# Designing a helical minibinder against a phospholipase D family protein

This site, on a phospholipase D family protein from Enterobacterales, mixes nonpolar helical surface with serines and flexible, positively charged side chains. A binder has to exclude water from the former while compensating any polar groups it covers.

Target sequence: MFNNKTILTLSLLAILNASPAYALSLSDIVDSAKQALTKNSESDENQNSMESTSHSYNDAVGESRIAIGFSPEGSAQKAILDLINSAKKEIRLAAYSFTSPEVVKALIQAKHRGVDVKLVVDYKGNMGKSSIAAMNLIVNTGIPIRTIQKYAIHHDKFIIVDRVSVETGSFNYSRSANSRNSENAIVLYNMPQVASQFLSHWTSRWNDGTPWKSTY

Starting 70-residue binder: MTKEELKKEIDKIEQKIAKVSGIKDEDDKKDGIDFLAIAYIFDIDKASEKELKKYLKAIKKLLEKLKKEK

Folding the sequences together gives this model.
């Protein structure tokens, strides 16, 4: 049962998205993203080397490797965030529960780097407060997100990066998947045959989805 | 205040906001605070001292408003 404070807190989040404080926060987000992008461009020699090496990316994929992580030890979320942070060109994410502020932040950072990010998530599994906040922030940042109702449960949980790398496992993109549940995640780096099969599946589900419109 | 001191003060105010919010589910409380921070400042851990001061000021105003709306 919600009281006036709970309703006010949710309303203030909506007001803050349209208020002078939201405008300052959005400016601060842009400034922080510019600072991170400048830092990566000016001081990250590995990123610059990787960008130079990946100039030939279409003809040569980097060496295949696997990263594995578990919850609640923290290594599953680390493996997921490392993959998202490695993205140069595109991210395609499929989810059941989508509530994680850490994953949302990483996806927004990728968008600000110029990565083409698109998400498809279950409809019924994302009608709670955390999911609605996550989806609203994502779409208000300019990241297309769709919800899907065609299946009894859209229970997929995987991320495809740059058409060549894939994360999959049990990990819903949620706080509980990181801190309380027993979970597994595996990242398959630079395995384009695996990634293409997941991308075909993702595209099918994306085409079945309905664009989410912010409720703010 | 140092950045570390600002972050400690921010955490204190955020916990007070969570407490007065009336939200009962612990994950919803934590997620709401984290999304509030993402919306205002994006990344507290990478924010400048100036950005942290702005965020701290904003959440203090929010806390006072929530207390008065009782």
């Amino acid at each position: 049962m919600f009281n006036n404070k709970t309703i006010l807190t949710l309303s203030l989040l909506a007001i803050l998205n349209a208020s002078p404080a939201y405008a300052l926060s959005l400016s601060d987000i842009v400034d922080s993203a510019k600072q991170a992008l400048t830092k990566n461009s000016e001081s990250d020699e590995n990123q610059n080397s990787m960008e130079s090496t990946s100039h030939s990316y279409n003809d040569a994929v980097g060496e295949s490797r696997i990263a594995i992580g578990f919850s609640p030890e923290g290594s599953a979320q680390k493996a997921i965030l490392d993959l998202i942070n490695s993205a140069k060109k595109e991210i395609r994410l499929a989810a059941y529960s989508f509530t994680s502020p850490e994953v949302v932040k990483a996806l927004i950072q990728a968008k600000h780097r110029g990565v083409d990010v698109k998400l498809v998530v279950d409809y019924k599994g994302n009608m709670g407060k955390s999911s609605i906040a996550a989806m609203n922030l994502i779409v208000n940042t300019g990241i297309p997100i769709r919800t899907i109702q065609k299946y009894a449960i859209h229970h997929d949980k995987f991320i495809i990066v740059d058409r060549v790398s894939v994360e999959t496992g049990s990990f819903n993109y949620s706080r509980s998947a990181n801190s309380r549940n027993s979970e597994n995640a595996i990242v398959l780096y630079n395995m384009p045959q695996v990634a293409s099969q997941f991308l075909s599946h993702w595209t099918s589900r994306w085409n079945d989805g309905t664009p989410w419109k912010s409720t703010y | 205040m140092t950045k570390e001191e600002l972050k400690k003060e921010i955490d204190k105010i955020e916990q007070k906001i969570a407490k007065v919010s009336g939200i009962k589910d612990e994950d919803d409380k934590k997620d709401g605070i984290d999304f509030l921070a993402i919306a205002y400042i994006f990344d507290i851990d990478k924010a400048s001292e100036k950005e942290l001061k702005k965020y701290l000021k904003a959440i203090k105003k929010l806390l006072e408003k929530l207390k008065k709306e009782k």

Every structure and binding outcome here is computed, and none comes from experiment. Each candidate mutates the binder and is compared with the baseline, the best design up to that point.

## p.Phe35Asn

In the p.Phe35Asn variant, predicted recognition of the target is far poorer than in the baseline. Phe35, on binder helix 2, lies against the target's Pro101, Val104, Ala133 and Ala134. With asparagine, no reliable binding arrangement emerges, probably because a small polar amide cannot cover this nonpolar patch.

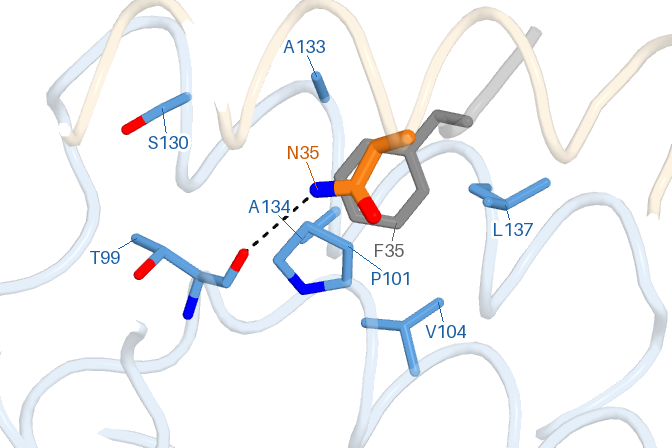
Position 35 in p.Phe35Asn near target Pro101, Val104 and Ala134, with the old side chain gray, the new one orange and target residues blue. Only one of the repeated predictions is pictured each time, with dashes for its possible hydrogen bonds; the description keeps to bonds found in a majority of the models.

## p.Asp27Leu/p.Phe35Trp

In the event of p.Asp27Leu/p.Phe35Trp, affinity will probably fall sharply. Leucine cannot form the salt bridge from binder Asp27, on helix 2, to target Arg180, and tryptophan may be too bulky for the Phe35 patch. The complex becomes uncertain, and either mutation could be responsible.

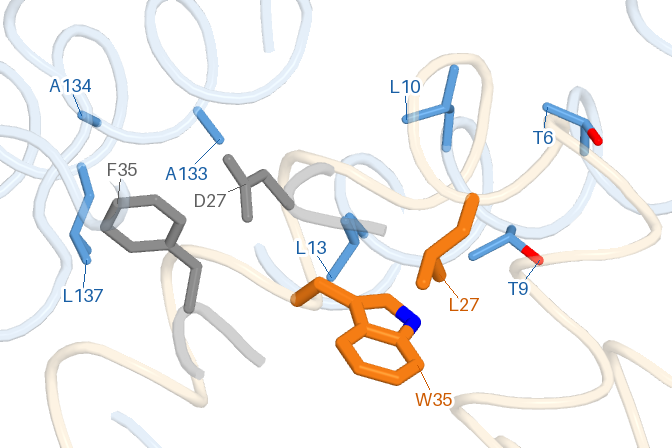
The p.Asp27Leu/p.Phe35Trp candidate with target Ala133, Ala134 and Leu137.

## p.Asp31Ser/p.Tyr40Ile

The pair p.Asp31Ser/p.Tyr40Ile renders the binder much less potent in the prediction, with no dependable placement. On helix 2, Asp31 touches target Pro101, hydrogen-bonds to Ser130 and pairs with Arg175, while Tyr40 rests on target Leu16 and Ala21. Serine gives up the charge and isoleucine the ring, but their effects cannot be separated.

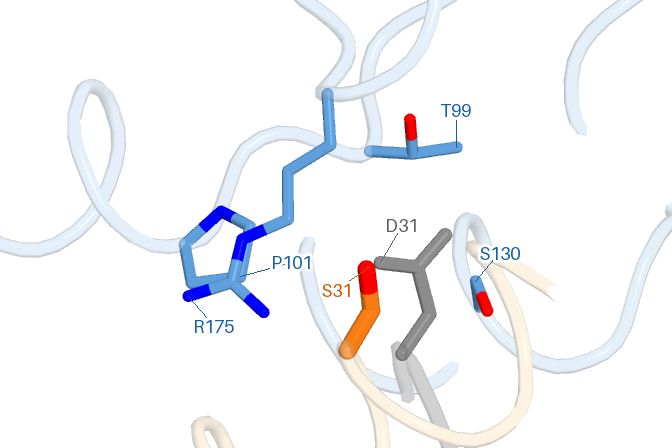
The p.Asp31Ser mutation with target Pro101, Ser130 and Arg175.

## p.Ile41Gly

If p.Ile41Gly is made, the binder is expected to bind far better, and this becomes the baseline. Ile41, in the loop after helix 2, only grazes target Ser25 and Ile29, and glycine makes no lasting contact. The binder shifts: its Phe42 leaves target Lys105 and Gln109, and its Asp43 stops packing against Lys105. These losses do not explain the gain, though a more flexible loop may let helix 2 settle better.

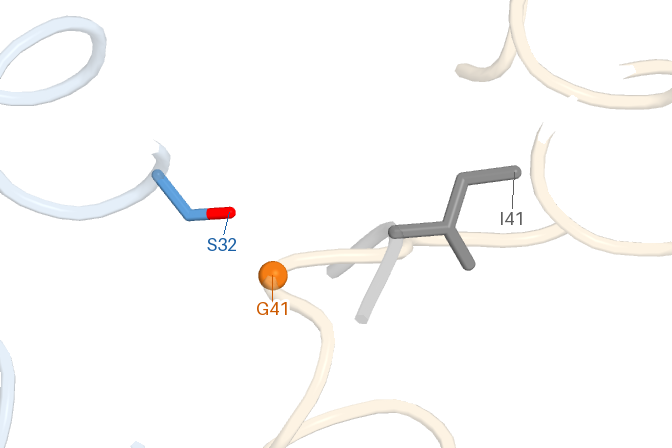
The p.Ile41Gly mutation near target Ser32.

## p.Asp31Tyr

Consider p.Asp31Tyr. Relative to the baseline, predicted affinity is greatly lowered, and the binder finds no convincing position. A large neutral ring replaces the carboxylate that links target Ser130 and Arg175. This single mutation suggests that the spot needs a compact acid.

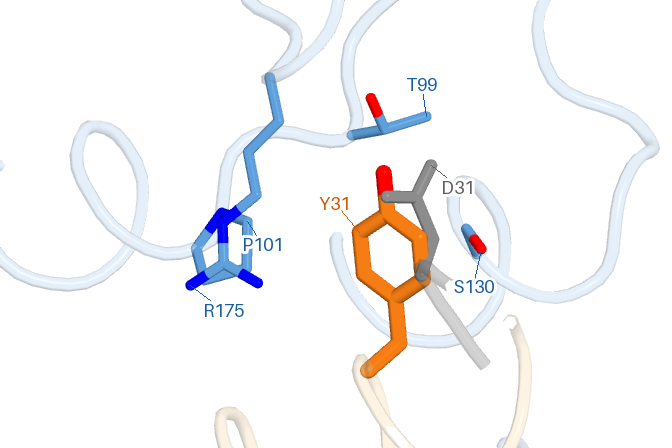
The p.Asp31Tyr mutation with target Pro101, Ser130 and Arg175.

## p.Gly32Asn/p.Phe35Val

If the binder is given p.Gly32Asn/p.Phe35Val, it will likely bind much worse. Gly32, on helix 2, has no persistent target contact, whereas Phe35 now also reaches target Ser100. Valine is nonpolar but may be too short for the patch, although Asn32 could also contribute to the unresolved complex.

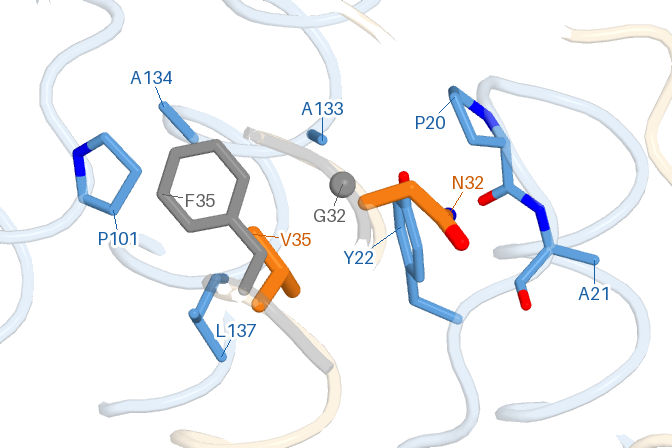
The p.Gly32Asn/p.Phe35Val candidate with target Tyr22, Pro101 and Ala134.

## p.Asp31Gln/p.Asp34Phe

In the p.Asp31Gln/p.Asp34Phe variant, modelled recognition is far poorer, without a credible docking. Both binder aspartates, a turn apart on helix 2, touch target Pro101 and form salt bridges with Arg175. Neutralizing them together plausibly leaves that arginine without a countercharge.

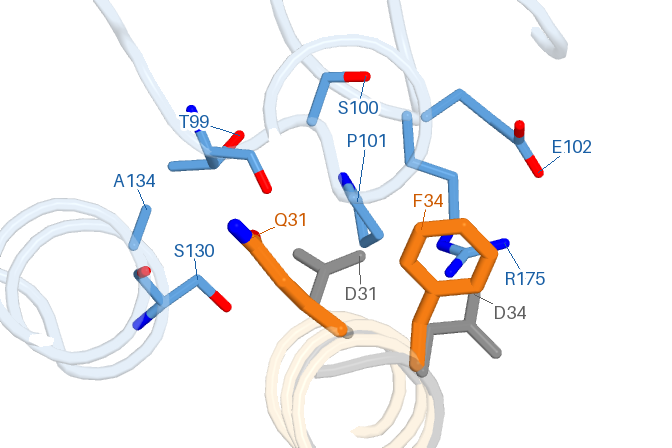
The p.Asp31Gln/p.Asp34Phe candidate with target Pro101, Ser130 and Arg175.

## p.Ile38Val/p.Tyr40Arg

In the event of p.Ile38Val/p.Tyr40Arg, affinity will probably drop steeply. Ile38, on binder helix 2, sits against target Pro101, Lys105 and Leu137, while Tyr40 has no stable contact in this baseline. Valine may pack less fully, or arginine may be unwelcome near a basic surface; the prediction is too uncertain to say.

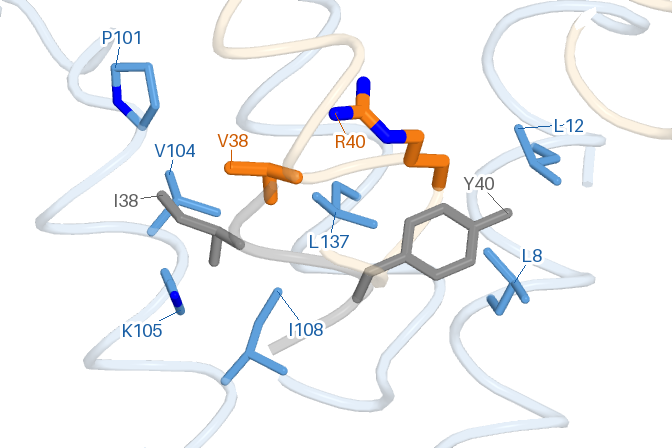
The p.Ile38Val/p.Tyr40Arg candidate with target Pro101, Lys105 and Leu137.

## p.Gly32Ala

The p.Gly32Ala mutation leaves the binder about equally potent in the prediction and is not kept. The binder moves, but neither residue holds a target contact. There appears to be room for a methyl group, though alanine's preference for helices brings no evident benefit.

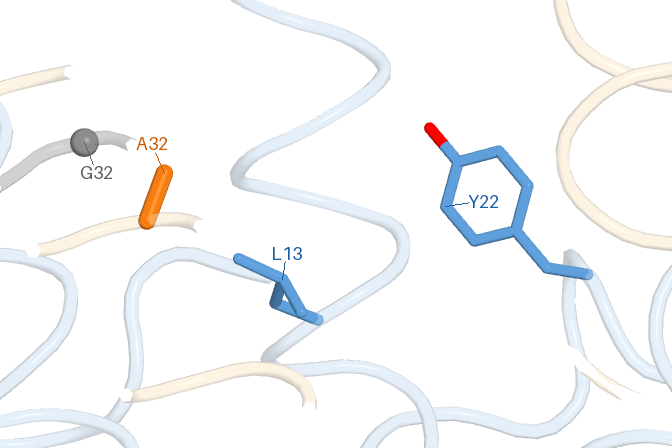
The p.Gly32Ala mutation near target Leu13 and Tyr22.

## p.Tyr40Trp

If p.Tyr40Trp is made, the binder is expected to bind about equally well, so the baseline stands. Unlike tyrosine, the larger ring settles against target Ile29, Ser32 and Ala33. As the binder shifts, its Ser21 meets target Leu16, and its Leu66 and Glu69 meet target Tyr22. These extra contacts apparently add little.

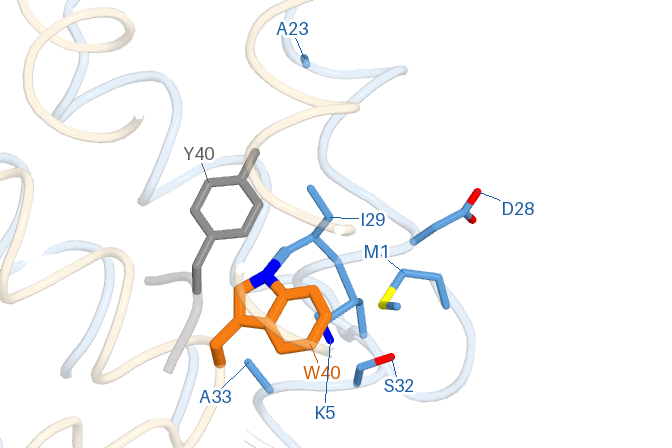
The p.Tyr40Trp mutation with target Ile29, Ser32 and Ala33.

## p.Asp34Ser/p.Ile38Tyr

Consider p.Asp34Ser/p.Ile38Tyr. Computed affinity is sharply lowered, and no trustworthy complex forms. Serine removes a salt bridge to target Arg175, while tyrosine may crowd the space that Ile38 fills between target Pro101, Lys105 and Leu137. Either could account for the loss.

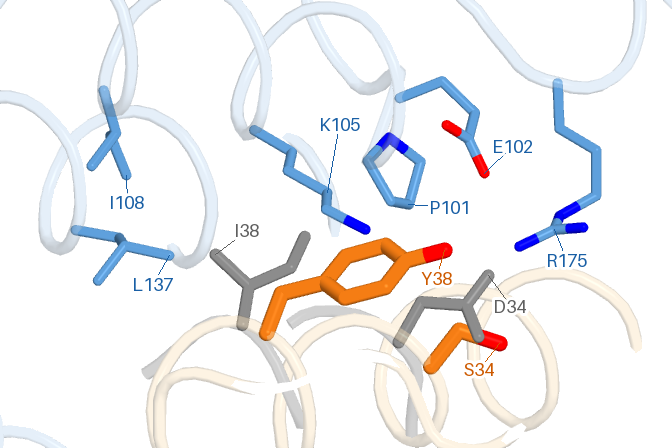
The p.Asp34Ser/p.Ile38Tyr candidate with target Pro101, Lys105, Leu137 and Arg175.

## p.Phe35Thr/p.Leu36Met

If the binder is given p.Phe35Thr/p.Leu36Met, it will likely bind far worse, with its placement in doubt. Leu36, on helix 2, has no regular target contact here. Suspicion therefore falls on the small, polar threonine replacing the ring over target Pro101 and Val104, although the pair does not isolate it.

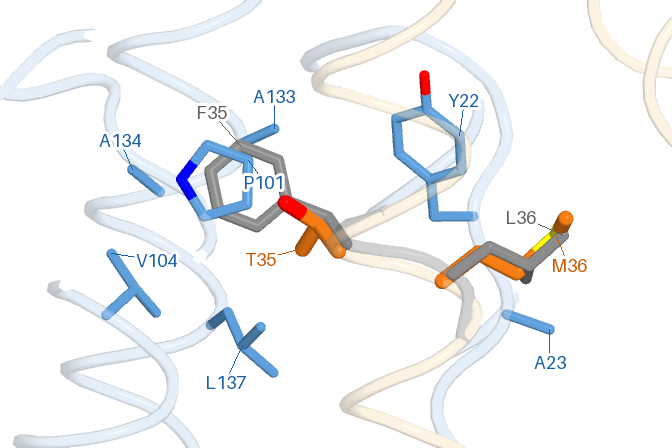
The p.Phe35Thr/p.Leu36Met candidate with target Pro101, Val104 and Ala134.

## p.Asp31Ser/p.Glu69Val

In the p.Asp31Ser/p.Glu69Val variant, predicted recognition is much poorer, and no binding mode is well supported. Glu69, on binder helix 3, does not consistently touch the target. Losing the Asp31 salt bridge to target Arg175 is the likelier cause, in line with the other mutations at position 31.

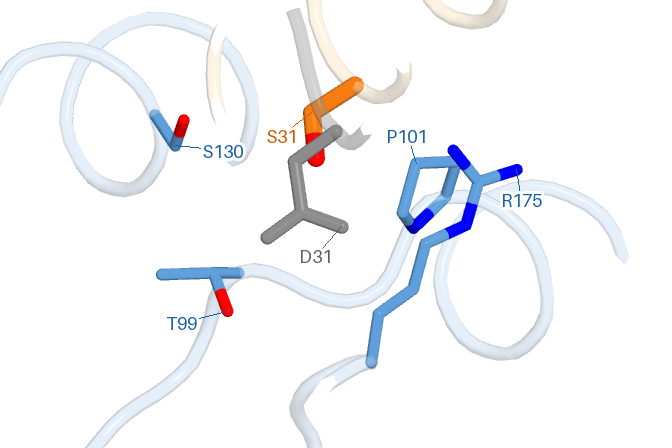
The p.Asp31Ser mutation with target Thr99, Pro101, Ser130 and Arg175.

## p.Asp27Leu/p.Ala39Met

In the event of p.Asp27Leu/p.Ala39Met, affinity will probably decrease greatly. The bridge to target Arg180 is again removed, and a long methionine replaces Ala39, which just brushes target Leu137 from helix 2. With no reliable complex to inspect, lost charge and added bulk both remain possible causes.

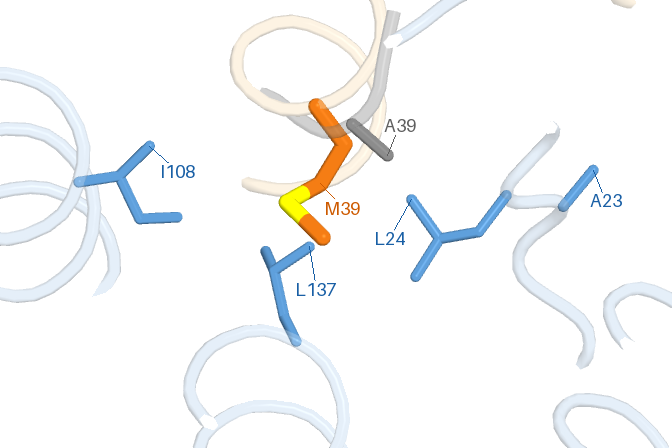
The p.Ala39Met mutation with target Ile108 and Leu137.

## p.Lys30Glu/p.Phe35His

The pair p.Lys30Glu/p.Phe35His renders the binder far less potent in the model, with no settled position. Lys30, on helix 2, lies along target Arg175 and shares a backbone hydrogen bond with it. Glutamate might seem a suitable partner for arginine, but any benefit could be masked by placing a smaller, polar ring on the Phe35 patch.

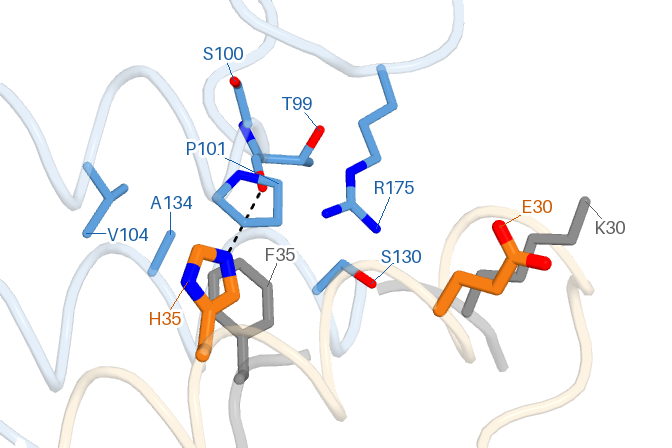
The p.Lys30Glu/p.Phe35His candidate with target Pro101, Val104 and Arg175.

## p.Asp11Glu/p.Leu66Thr

If p.Asp11Glu/p.Leu66Thr is made, the binder is expected to bind better, and both mutations join p.Ile41Gly in the baseline. Neither position, on helices 1 and 3 respectively, keeps a target contact before or after. The binder shifts, bringing its Leu36 against target Ile15. The benefit seems indirect and cannot be assigned to either mutation.

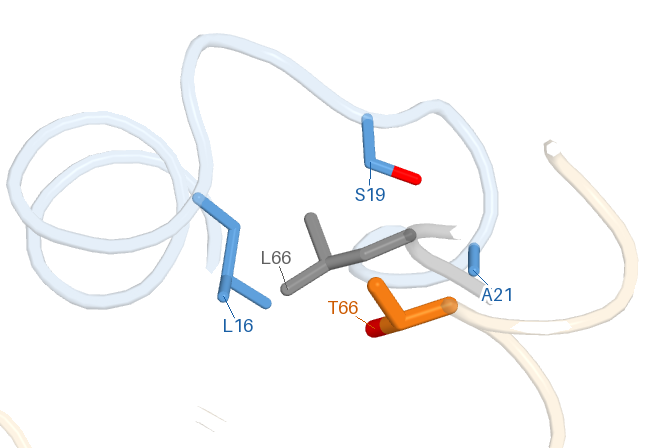
The p.Leu66Thr mutation near target Leu16, Ser19 and Ala21.

## p.Asp28Lys

Consider p.Asp28Lys. Predicted affinity is greatly lowered, and the binder has no dependable seat. Asp28, on helix 2, hydrogen-bonds to target Ser130. Lysine cannot accept that bond, and its positive charge may be repelled by target Lys129.

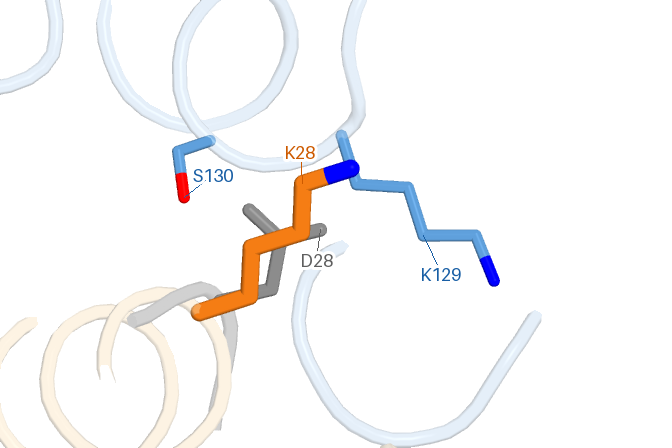
The p.Asp28Lys mutation with target Lys129 and Ser130.

## p.Gly32Tyr/p.Phe35Tyr

If the binder is given p.Gly32Tyr/p.Phe35Tyr, it will likely bind much worse. Tyr35 keeps target Pro101, Val104, Ala133 and Ala134 and hydrogen-bonds to the Thr99 backbone, but loses the Ser130 and Leu137 contacts that Phe35 has in this baseline. Tyr32 skims target Ser11 and Leu12, and binder Leu36 leaves target Ile15 as the complex shifts. Either the hydroxyl at 35 or the bulk at 32 may disturb the fit.

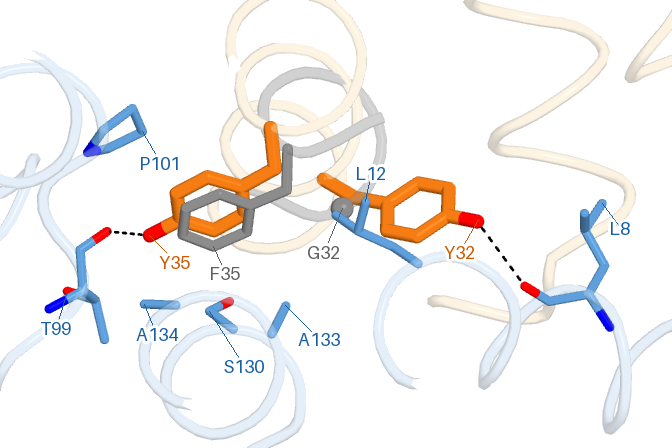
The p.Gly32Tyr/p.Phe35Tyr candidate with target Leu12, Thr99, Pro101 and Ala134.

## The resulting design

The best design carries p.Asp11Glu/p.Ile41Gly/p.Leu66Thr. It is predicted to bind far better than the starting binder, through a confidently modelled interface.

Final sequence: MTKEELKKEIEKIEQKIAKVSGIKDEDDKKDGIDFLAIAYGFDIDKASEKELKKYLKAIKKLLEKTKKEK

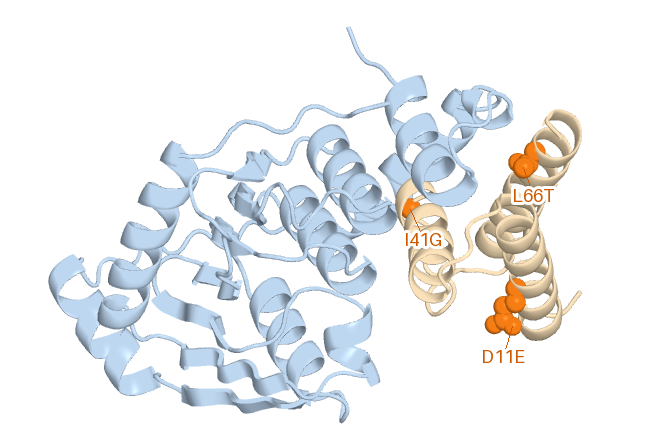
The final complex, with the target pale blue, the binder pale orange and the side chains of p.Asp11Glu/p.Ile41Gly/p.Leu66Thr as orange spheres.

## What this target wants

The predictions favor a helix that presents acids beside a nonpolar core. Binder Phe35 covers the target patch formed by Pro101, Val104, Ala133, Ala134 and Leu137, with Ile38 alongside on target Pro101 and Lys105. Binder Asp31 and Asp34 pair with target Arg175, Asp27 pairs with Arg180, and Asp28 and Asp31 hydrogen-bond to Ser130. At the edges, binder Lys30, Leu36, Tyr40 and Asp43 meet target Arg175, Ile15, Ile29 and Lys105, respectively.

The evidence is firmest for phenylalanine at 35 and aspartate at 28 and 31, each tested by a single mutation; support for positions 27, 34 and 38 comes from paired changes. The models argue against shrinking the ring at 35 or making it polar, and against neutralizing or reversing the acids. They favor glycine at 41 and the Glu11/Thr66 pair, which make no steady contacts themselves, while extra packing from tryptophan at 40 brings no predicted gain.